Shaping a minibinder against N-(5'-phosphoribosyl)anthranilate isomerase

The target is N-(5'-phosphoribosyl)anthranilate isomerase from Hymenobacteraceae, an enzyme of tryptophan biosynthesis. Every structure and every change in binding described here comes from computation, and none has been checked by measurement.

Target sequence, possibly a single domain: MALNTIVLVNQITNLSDARYCAGMGVEMLGFSLQAGQPQHISPAAFKEISGWVSGVKLVGEVTDLPVNELEELLLDYKVDLLQLNSLYYIEELDDLPLPIILRVMIDKDSVEENIISTLDLYHQHVEYFLIDSEDFSFIDETNLRFLRDISKQYPILLGFGLTKENTKEALDRIQPAGIALKGGEEIRPGYKNFDELEEIFEQLED

Starting binder, 80 residues: MTAEETMEELKEKIEEMAKQVRTKEDIREFAEEARFLLRENKDKLSSAQQEEVMHFANQILQDLVKAVEEAEGESGGGSR

The two are predicted to dock like this:
């Protein structure tokens, strides 16, 4: 199965979801590695899941662990990339042994110039920027121009506002490097989000 | 205290901490403390306000790296 863009699915917690995503041609699976954070999985659970999937890159998601603790954590979680959800000092990123995905939050009162300054500052130090939001429910005309503008200059994963109805148009108009979808509780409650994810993947099939 | 007041207090605290930085080890401690402050206050801030504080702290970190490297005669490790 091949998808026409890069797809990351964050917060994978079980083998069934991991195997489904890998089978659909998802590029990256994200796992919450930091104890005390939502959807965290133990090293034992991670080893069980990762041992039964192939053809996919594994992403470790962390929020704010000190670099020395993160280095120790990586001995127990063999991942291909790190996703950082919080501030790290630039030289700390250069000392980390893996490619970086940096999550950048936007909302309706964001100052575009400040976001662009952050992207410029980090551009040489990260593989992707994951653009996420708690304020924007959808990608629509109020944010689309900005998302297109930054996608022209930076390796952007769209991490919010995608639905089965808008995904193809959003990709065509924004031209990002890829997308990020949440796989945790939204996939699981009543299993309804599994249908939405499946329909989004259908929009992305070659 | 409003979210805006919280954000401004965090920025002020981050600026005050920056005044104490003299060495590369001080830069590391600054970065760790800035992460701690944001973590302890994130529930009081919108996502954009969290990003604004992060942007602010990073600009200060870049300035501190330059200042420490100049004080050490360009032999600092931040040029890689």
């Amino acid at each position: 199965m091949a998808l026409n863009t890069i797809v990351l699915v964050n917060q994978i917690t079980n083998l069934s979801d991991a195997r489904y995503c890998a089978g659909m041609g998802v590029e990256m699976l994200g796992f919450s590695l930091q104890a005390g954070q939502p959807q965290h999985i133990s090293p034992a659970a991670f080893k069980e899941i990762s041992g039964w999937v192939s053809g996919v890159k594994l992403v470790g998601e962390v929020t704010d662990l000190p670099v020395n603790e993160l280095e120790e954590l990586l001995l127990d979680y063999k991942v291909d990339l790190l996703q950082l959800n919080s501030l790290y000092y630039i030289e700390e990123l250069d000392d980390l042994p893996l490619p970086i995905i940096l999550r950048v939050m936007i909302d309706k009162d964001s100052v575009e110039e400040n976001i662009i300054s952050t992207l410029d500052l980090y551009h040489q130090h990260v593989e992707y920027f994951l653009i996420d939001s708690e304020d924007f429910s959808f990608i629509d005309e109020t944010n689309l121009r900005f998302l297109r503008d930054i996608s022209k200059q930076y390796p952007i994963l769209l991490g919010f506002g995608l639905t089965k109805e808008n995904t193809k148009e959003a990709l065509d108009r924004i031209q990002p490097a890829g997308i990020a979808l949440k796989g945790g509780e939204e996939i699981r409650p009543g299993y309804k989000n599994f249908d939405e994810l499946e329909e989004i993947f259908e929009q992305l099939e070659d | 205290m409003t979210a805006e007041e919280t954000m401004e207090e965090l920025k002020e605290k981050i600026e005050e901490m920056a005044k104490q930085v003299r060495t590369k080890e001080d830069i590391r401690e600054f970065a760790e403390e800035a992460r701690f402050l944001l973590r302890e206050n994130k529930d009081k801030l919108s996502s954009a306000q969290q990003e604004e504080v992060m942007h602010f702290a990073n600009q200060i970190l870049q300035d501190l790296v330059k200042a420490v490297e100049e004080a050490e005669g360009e032999s600092g490790g931040g040029s890689r």

The binder sits on the target through its second and third helices. Helix 2 meets the target loop carrying L87, Y88 and Y89, while binder R35 and R39 form salt bridges with target E92 and D64. Helix 3 lies against the same loop and also reaches target D107, E134 and the helix running through N114 to Y122. Each variant is built on the reference, the best design so far, and compared with it.

What does E51Q/G77R do? Binder E51, in helix 3, only grazes target V104 and M105, and loop residue G77 has no lasting contact.

Result: The modelled interaction gets much stronger, and this variant becomes the reference. The pose shifts, and Q51 packs against target L87, V104 and M105, hydrogen bonding to the M105 backbone. A neutral amide is probably easier to bury here than a carboxylate. R77 finds no steady partner, though its contribution cannot be separated out.

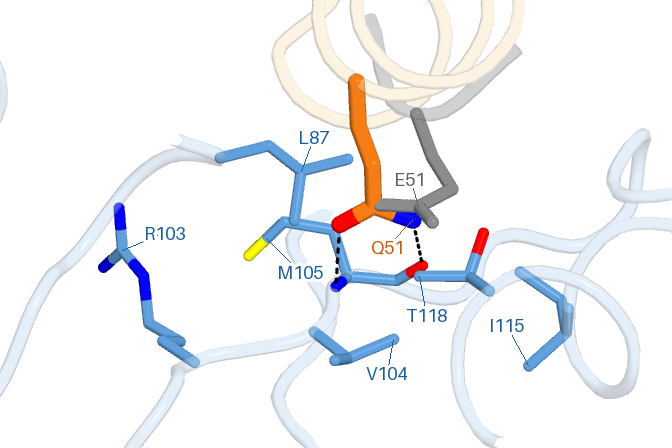
E51Q near target L87, V104 and M105, with the old side chain gray, the new one orange and target residues blue. Each close-up shows one of several predicted models, with close polar atoms joined by dashes; the text goes by what most predictions agree on, which may be fewer bonds.

How about S47I/Q59E, both in helix 3? Binder S47 rests on target M105 and hydrogen bonds to E134, while Q59 hydrogen bonds to target S117.

Result: This is a far poorer predicted binder. In a shifted pose, I47 lies against target M105 and D107, and E59 has no stable contact. Losing polar links at both positions is a plausible cause.

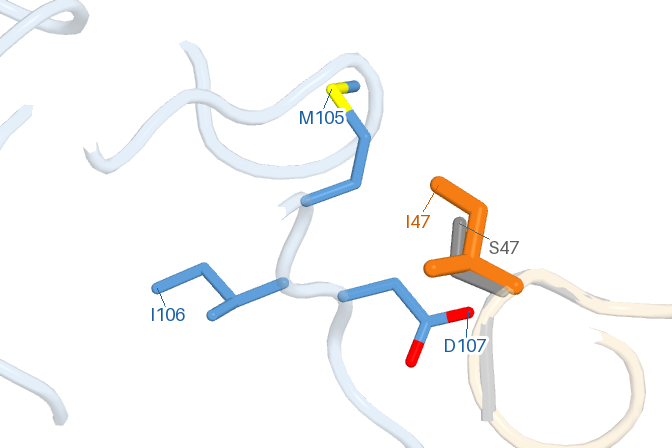
S47I near target M105, I106 and D107, with the old binder laid onto the new pose.

Next, what happens with A31L/N58Q? Binder A31, in helix 2, packs against target Y89 and bonds to it through its backbone. N58, in helix 3, touches Y89 and L121 and hydrogen bonds to Y122.

Result: The variant underperforms in silico. L31 adds target L87 and Q58 adds a bond to T118, but the binder moves and Q51 loses L87. The longer side chains may displace an existing fit.

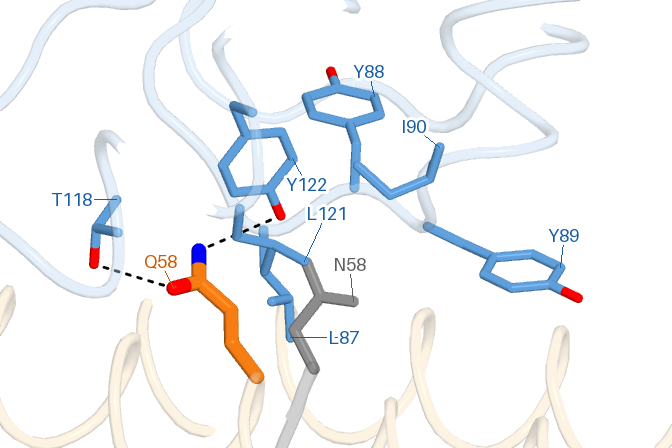
N58Q among target L87, T118, L121 and Y122.

Where does A48S/M54L lead? In helix 3, binder A48 rests on target D107, and M54 spans L87 and Y89.

Result: The pair is predicted to impair binding severely. S48 hydrogen bonds to target D107, but L54 keeps only L87 as the pose shifts. Branched leucine may lack the reach of flexible methionine.

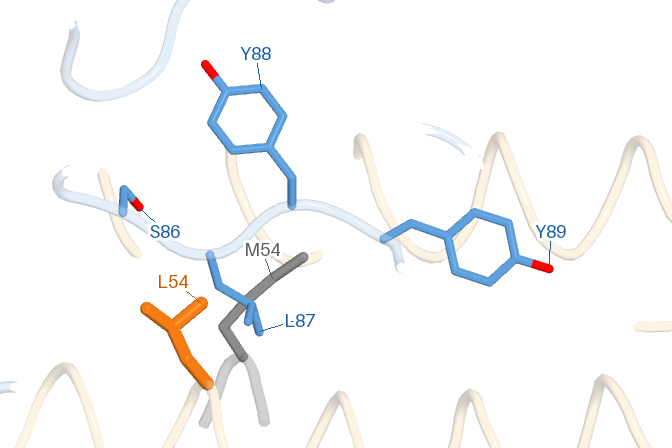
M54L beside target L87 and Y89.

Consider R35L/M54I/L61I: what follows? Binder R35, M54 and L61 all pack against target Y89. R35 also pairs with E92, and M54 touches L87.

Result: The modelled interaction weakens sharply and the pose moves. L35 keeps target Y89 without the salt bridge, I54 keeps only L87, and I61 loses steady contact. Thinner packing around Y89 and the missing charge pair probably both matter.

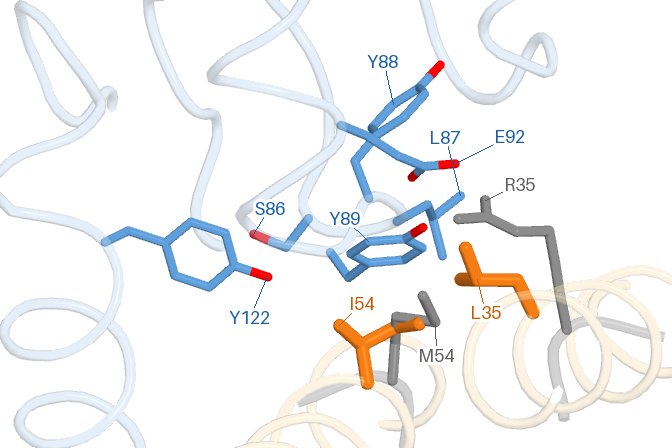
R35L and M54I near target L87, Y89 and E92.

What of Q51I/M54L/L61V? Binder Q51 touches target L87, V104 and M105 and bonds to the M105 backbone. M54 covers L87 and Y89, and L61 meets Y89.

Result: The variant underperforms badly in silico, and no reliable pose emerges, so there are no new contacts to interpret. Isoleucine cannot make the glutamine's side-chain hydrogen bond, which may be part of the reason.

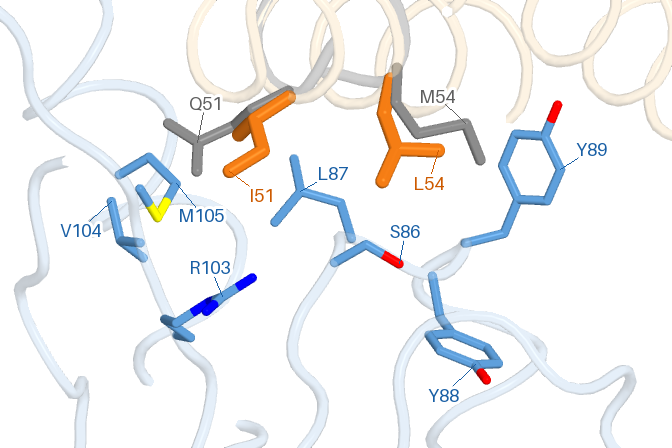
Q51I and M54L near target L87, Y89 and M105, with the variant laid onto the earlier design's pose.

How does helix 2 respond to A31F/R35L? Both binder residues lie against target Y89, and R35 forms the salt bridge with E92.

Result: Predicted binding is much poorer. F31 still touches target Y89, but the backbone hydrogen bond is gone, and L35 has no steady partner. Crowding at 31, the lost charge at 35, or both could be responsible.

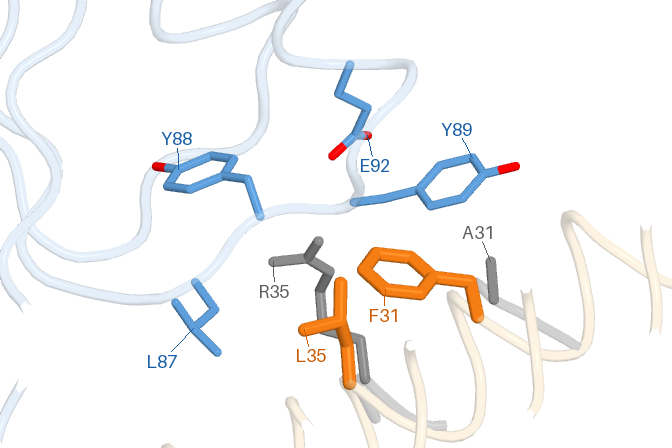
A31F and R35L near target Y89 and E92.

What would S46D/A57M do? Binder S46, in the loop before helix 3, brushes target D107 and E134, while A57, within that helix, grazes Y89.

Result: The modelled interaction gets far weaker. Neither new side chain holds a contact, and in the altered pose binder R35 leaves target Y89. An aspartate may be repelled by the two acidic target residues nearby.

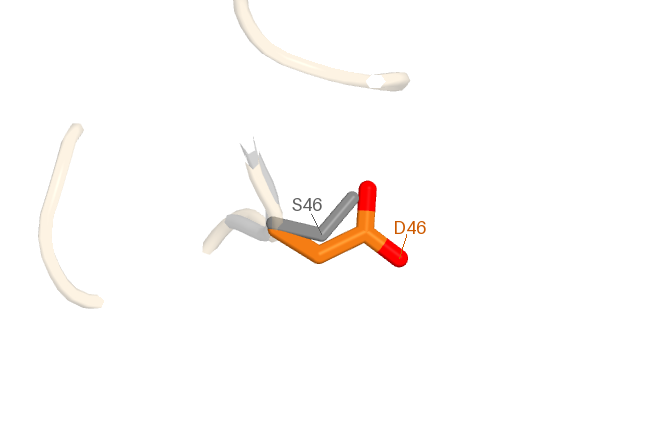
S46D, with the old binder laid onto the new pose and no target residue close enough to draw.

And A31S/A34K, in helix 2? Binder A31 packs against and bonds to target Y89, which A34 touches only lightly.

Result: This is a much poorer predicted binder, with no dependable pose. The cause is uncertain, but the space beside target Y89 may be unsuited to larger, polar side chains.

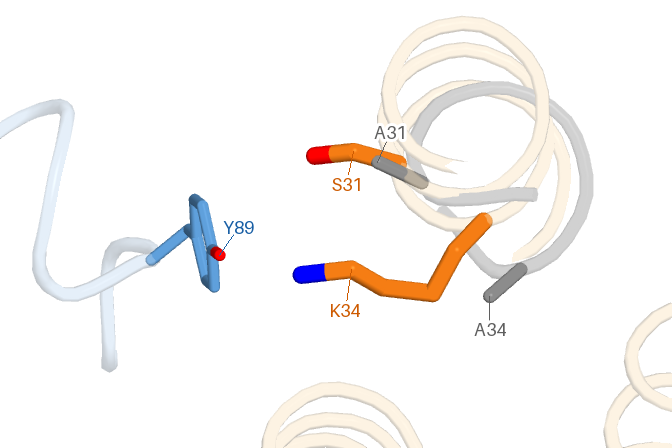
A31S and A34K beside target Y89.

What comes of E52V/V65L, in helix 3? Binder E52 hydrogen bonds to target N114, and V65 has no consistent contact.

Result: The variant outperforms the reference in silico and replaces it. V52 has no steady partner and L65 only brushes target E91, so their own contacts explain little. Elsewhere, binder R35 gains a bond to the target's L87 backbone and Q62 one to E91. Removing a negative charge near an acidic target may help.

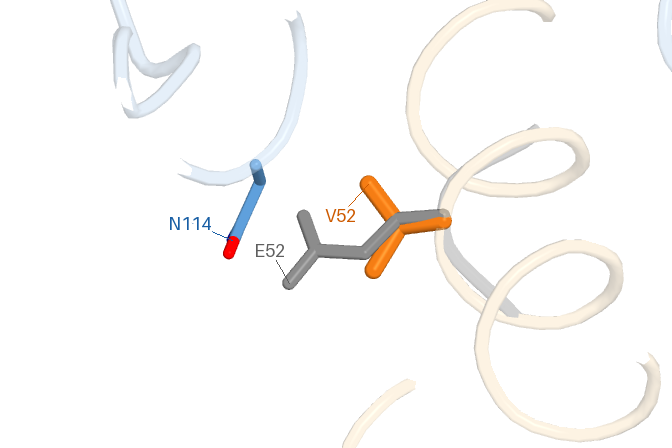
E52V beside target N114.

How does M54K/A57Q fare? Binder M54 now packs across target L87, Y88 and Y89, and A57 still grazes Y89.

Result: These changes are predicted to impair binding. K54 hydrogen bonds to target S86 and keeps L87 but leaves both tyrosines, while Q57 only skims Y89. A polar bond seems a poor exchange for that hydrophobic cover.

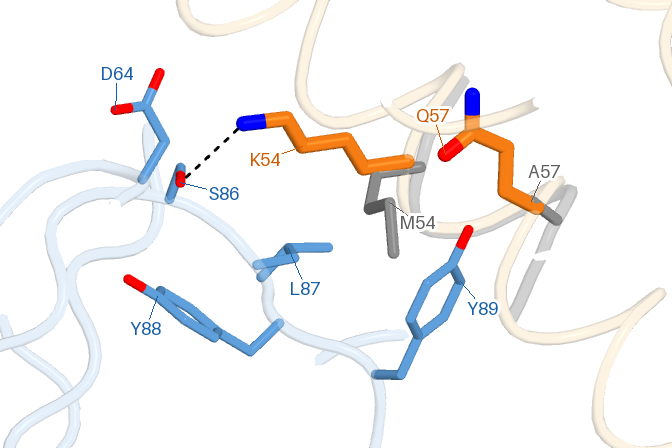
M54K and A57Q near target S86, L87, Y88 and Y89.

What about H55L/N58H, in helix 3? Binder H55 bonds to target S117 and packs against it, T118 and L121. N58 touches Y89 and L121 and bonds to Y122 and the Y88 backbone.

Result: Predicted binding is essentially unchanged, so the reference stays. L55 rests on target N114 and S117. H58 keeps the Y122 bond and trades the Y88 backbone for that of I90. Gains and losses appear to balance.

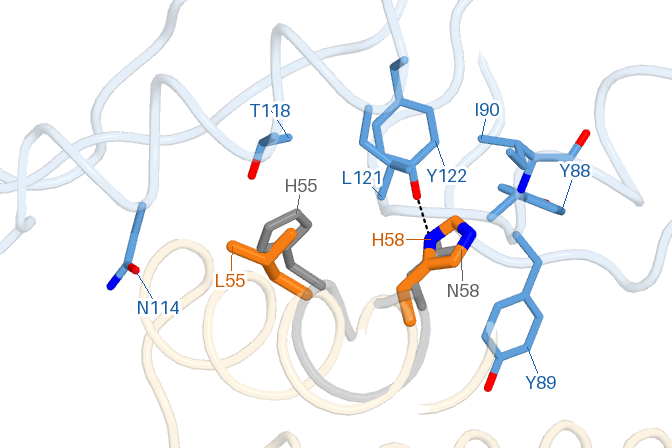
H55L and N58H near target I90, N114, L121 and Y122.

Now take H55L/N58V/L61H: how does it compare? Binder H55 and N58 start with those same contacts, and L61 packs against target Y89.

Result: The trio is predicted to improve binding and is carried forward. L55 packs against target N114 and T118, V58 against Y89 and L121, and H61 against Y89. Binder Q51 regains L87 and adds a bond to the R103 backbone. Compact valine may let helix 3 seat better, although no variant isolates its effect.

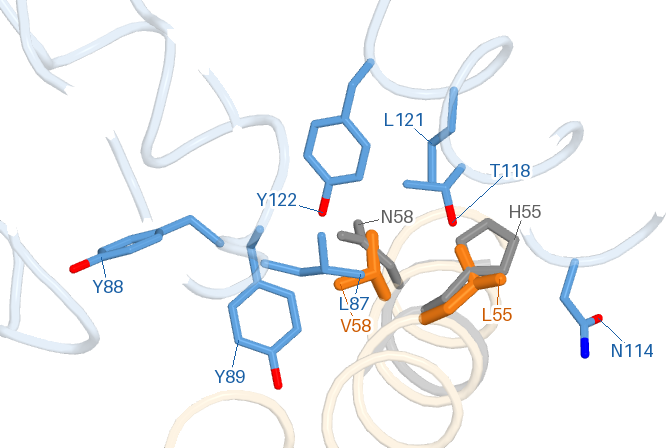
H55L and N58V near target Y89, N114, T118 and L121.

What follows from A31G/S47E? Binder A31 has its packing and backbone bond with target Y89, while S47 touches M105 and bonds to E134.

Result: The variant holds level in silico and is not adopted. G31 keeps the backbone bond without the packing. E47 forms a salt bridge with target R103 but sits close to E134, so attraction and repulsion may cancel.

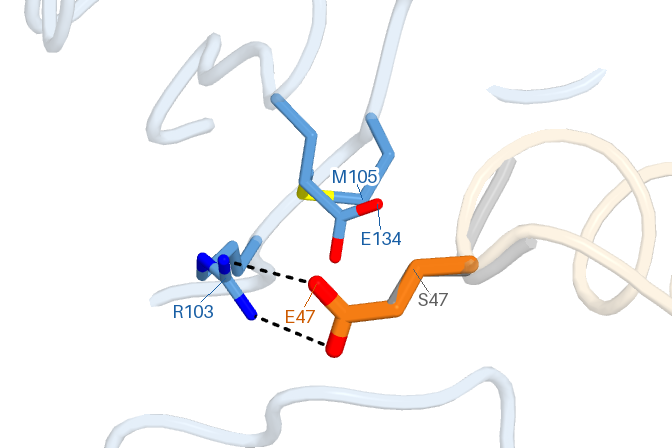
S47E near target R103, M105 and E134.

How would R35W/A57W behave? Binder R35 lies on target Y89 and pairs with E92, and A57 has only a glancing contact with Y89.

Result: The modelled interaction gets weaker. Both tryptophans touch target Y89, and W35 also reaches D64 and S86. However, the salt bridge disappears, binder M54 loses Y89 and V58 loses L121, suggesting that the rings displace useful contacts.

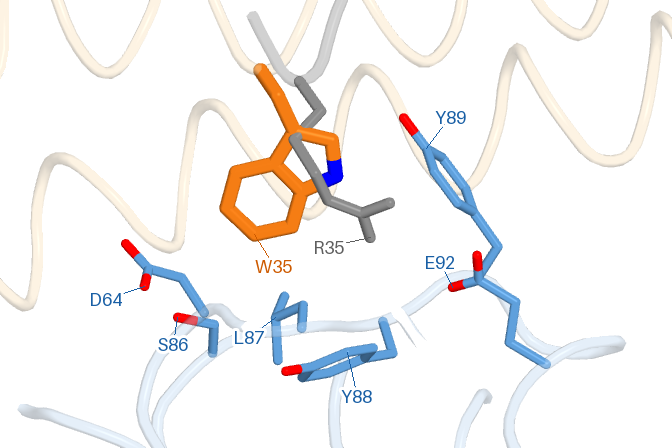
R35W near target D64, S86, Y89 and E92.

What does E4H/S47K/Q51W bring? Binder E4, in helix 1, lies near the like charge of target D109. S47 meets M105 and E134, and Q51 packs against L87, V104 and M105 while bonding to the R103 and M105 backbones.

Result: Predicted binding stays about the same, and the reference stands. H4 has no steady contact, and K47 pairs with target E134. W51 packs against S86, L87, V104 and T118 and bonds to T118, perhaps compensating for the lost backbone bonds.

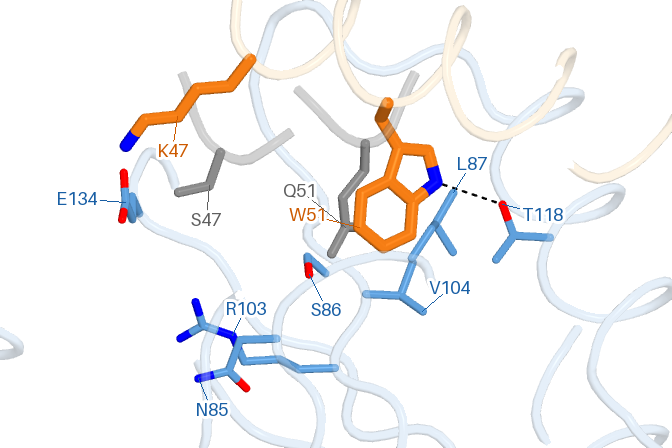
S47K and Q51W near target L87, V104, T118 and E134.

And what happens with K42M/Q51K? Binder K42, in helix 2, forms a salt bridge with target D64, and Q51 has the contacts just described.

Result: This is a poorer predicted binder. M42 has no lasting partner, and K51 retains only packing on target M105. Losing the salt bridge, the backbone bonds or both is the likely reason.

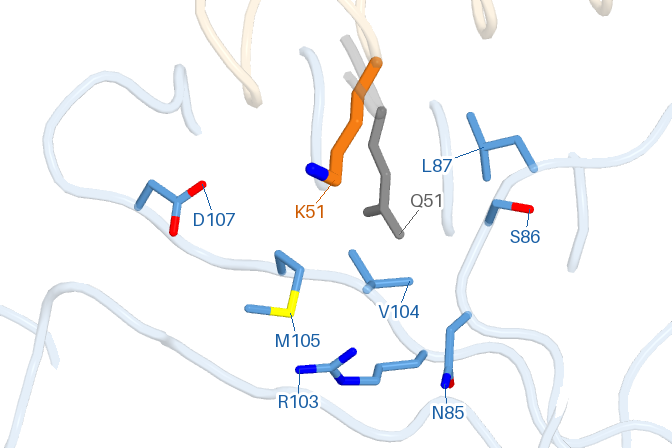
Q51K near target L87, R103, V104 and M105.

The best design overall carries E51Q/G77R, E52V/V65L and H55L/N58V/L61H, and is a far better predicted binder than the start, with a confidently modelled interface.

Final sequence: MTAEETMEELKEKIEEMAKQVRTKEDIREFAEEARFLLRENKDKLSSAQQQVVMLFAVQIHQDLLKAVEEAEGESGRGSR

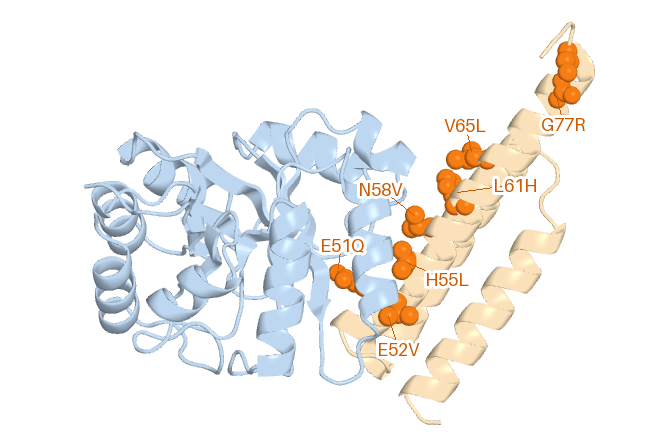
The final complex, with the target pale blue, the binder pale orange and side chains that differ from the start as orange spheres.

So what does this target want? The predictions favor close packing around target Y89, supplied by a small residue at binder 31, arginine at 35, methionine at 54, valine at 58 and histidine at 61. Methionine also covers target L87, while leucine at binder 55 meets N114 and T118. At binder 51 they favor a neutral hydrogen-bond donor, with glutamine reaching the target's R103 and M105 backbones. Around the edge, they favor binder R35 and K42 paired with target E92 and D64, and a polar residue at 47 near E134.

The predictions argue against enlarging binder 31, 34 or 57, replacing R35 or M54, and placing acids at 46, 51 or 59. Because every variant combines changes, these preferences for single positions remain inferences.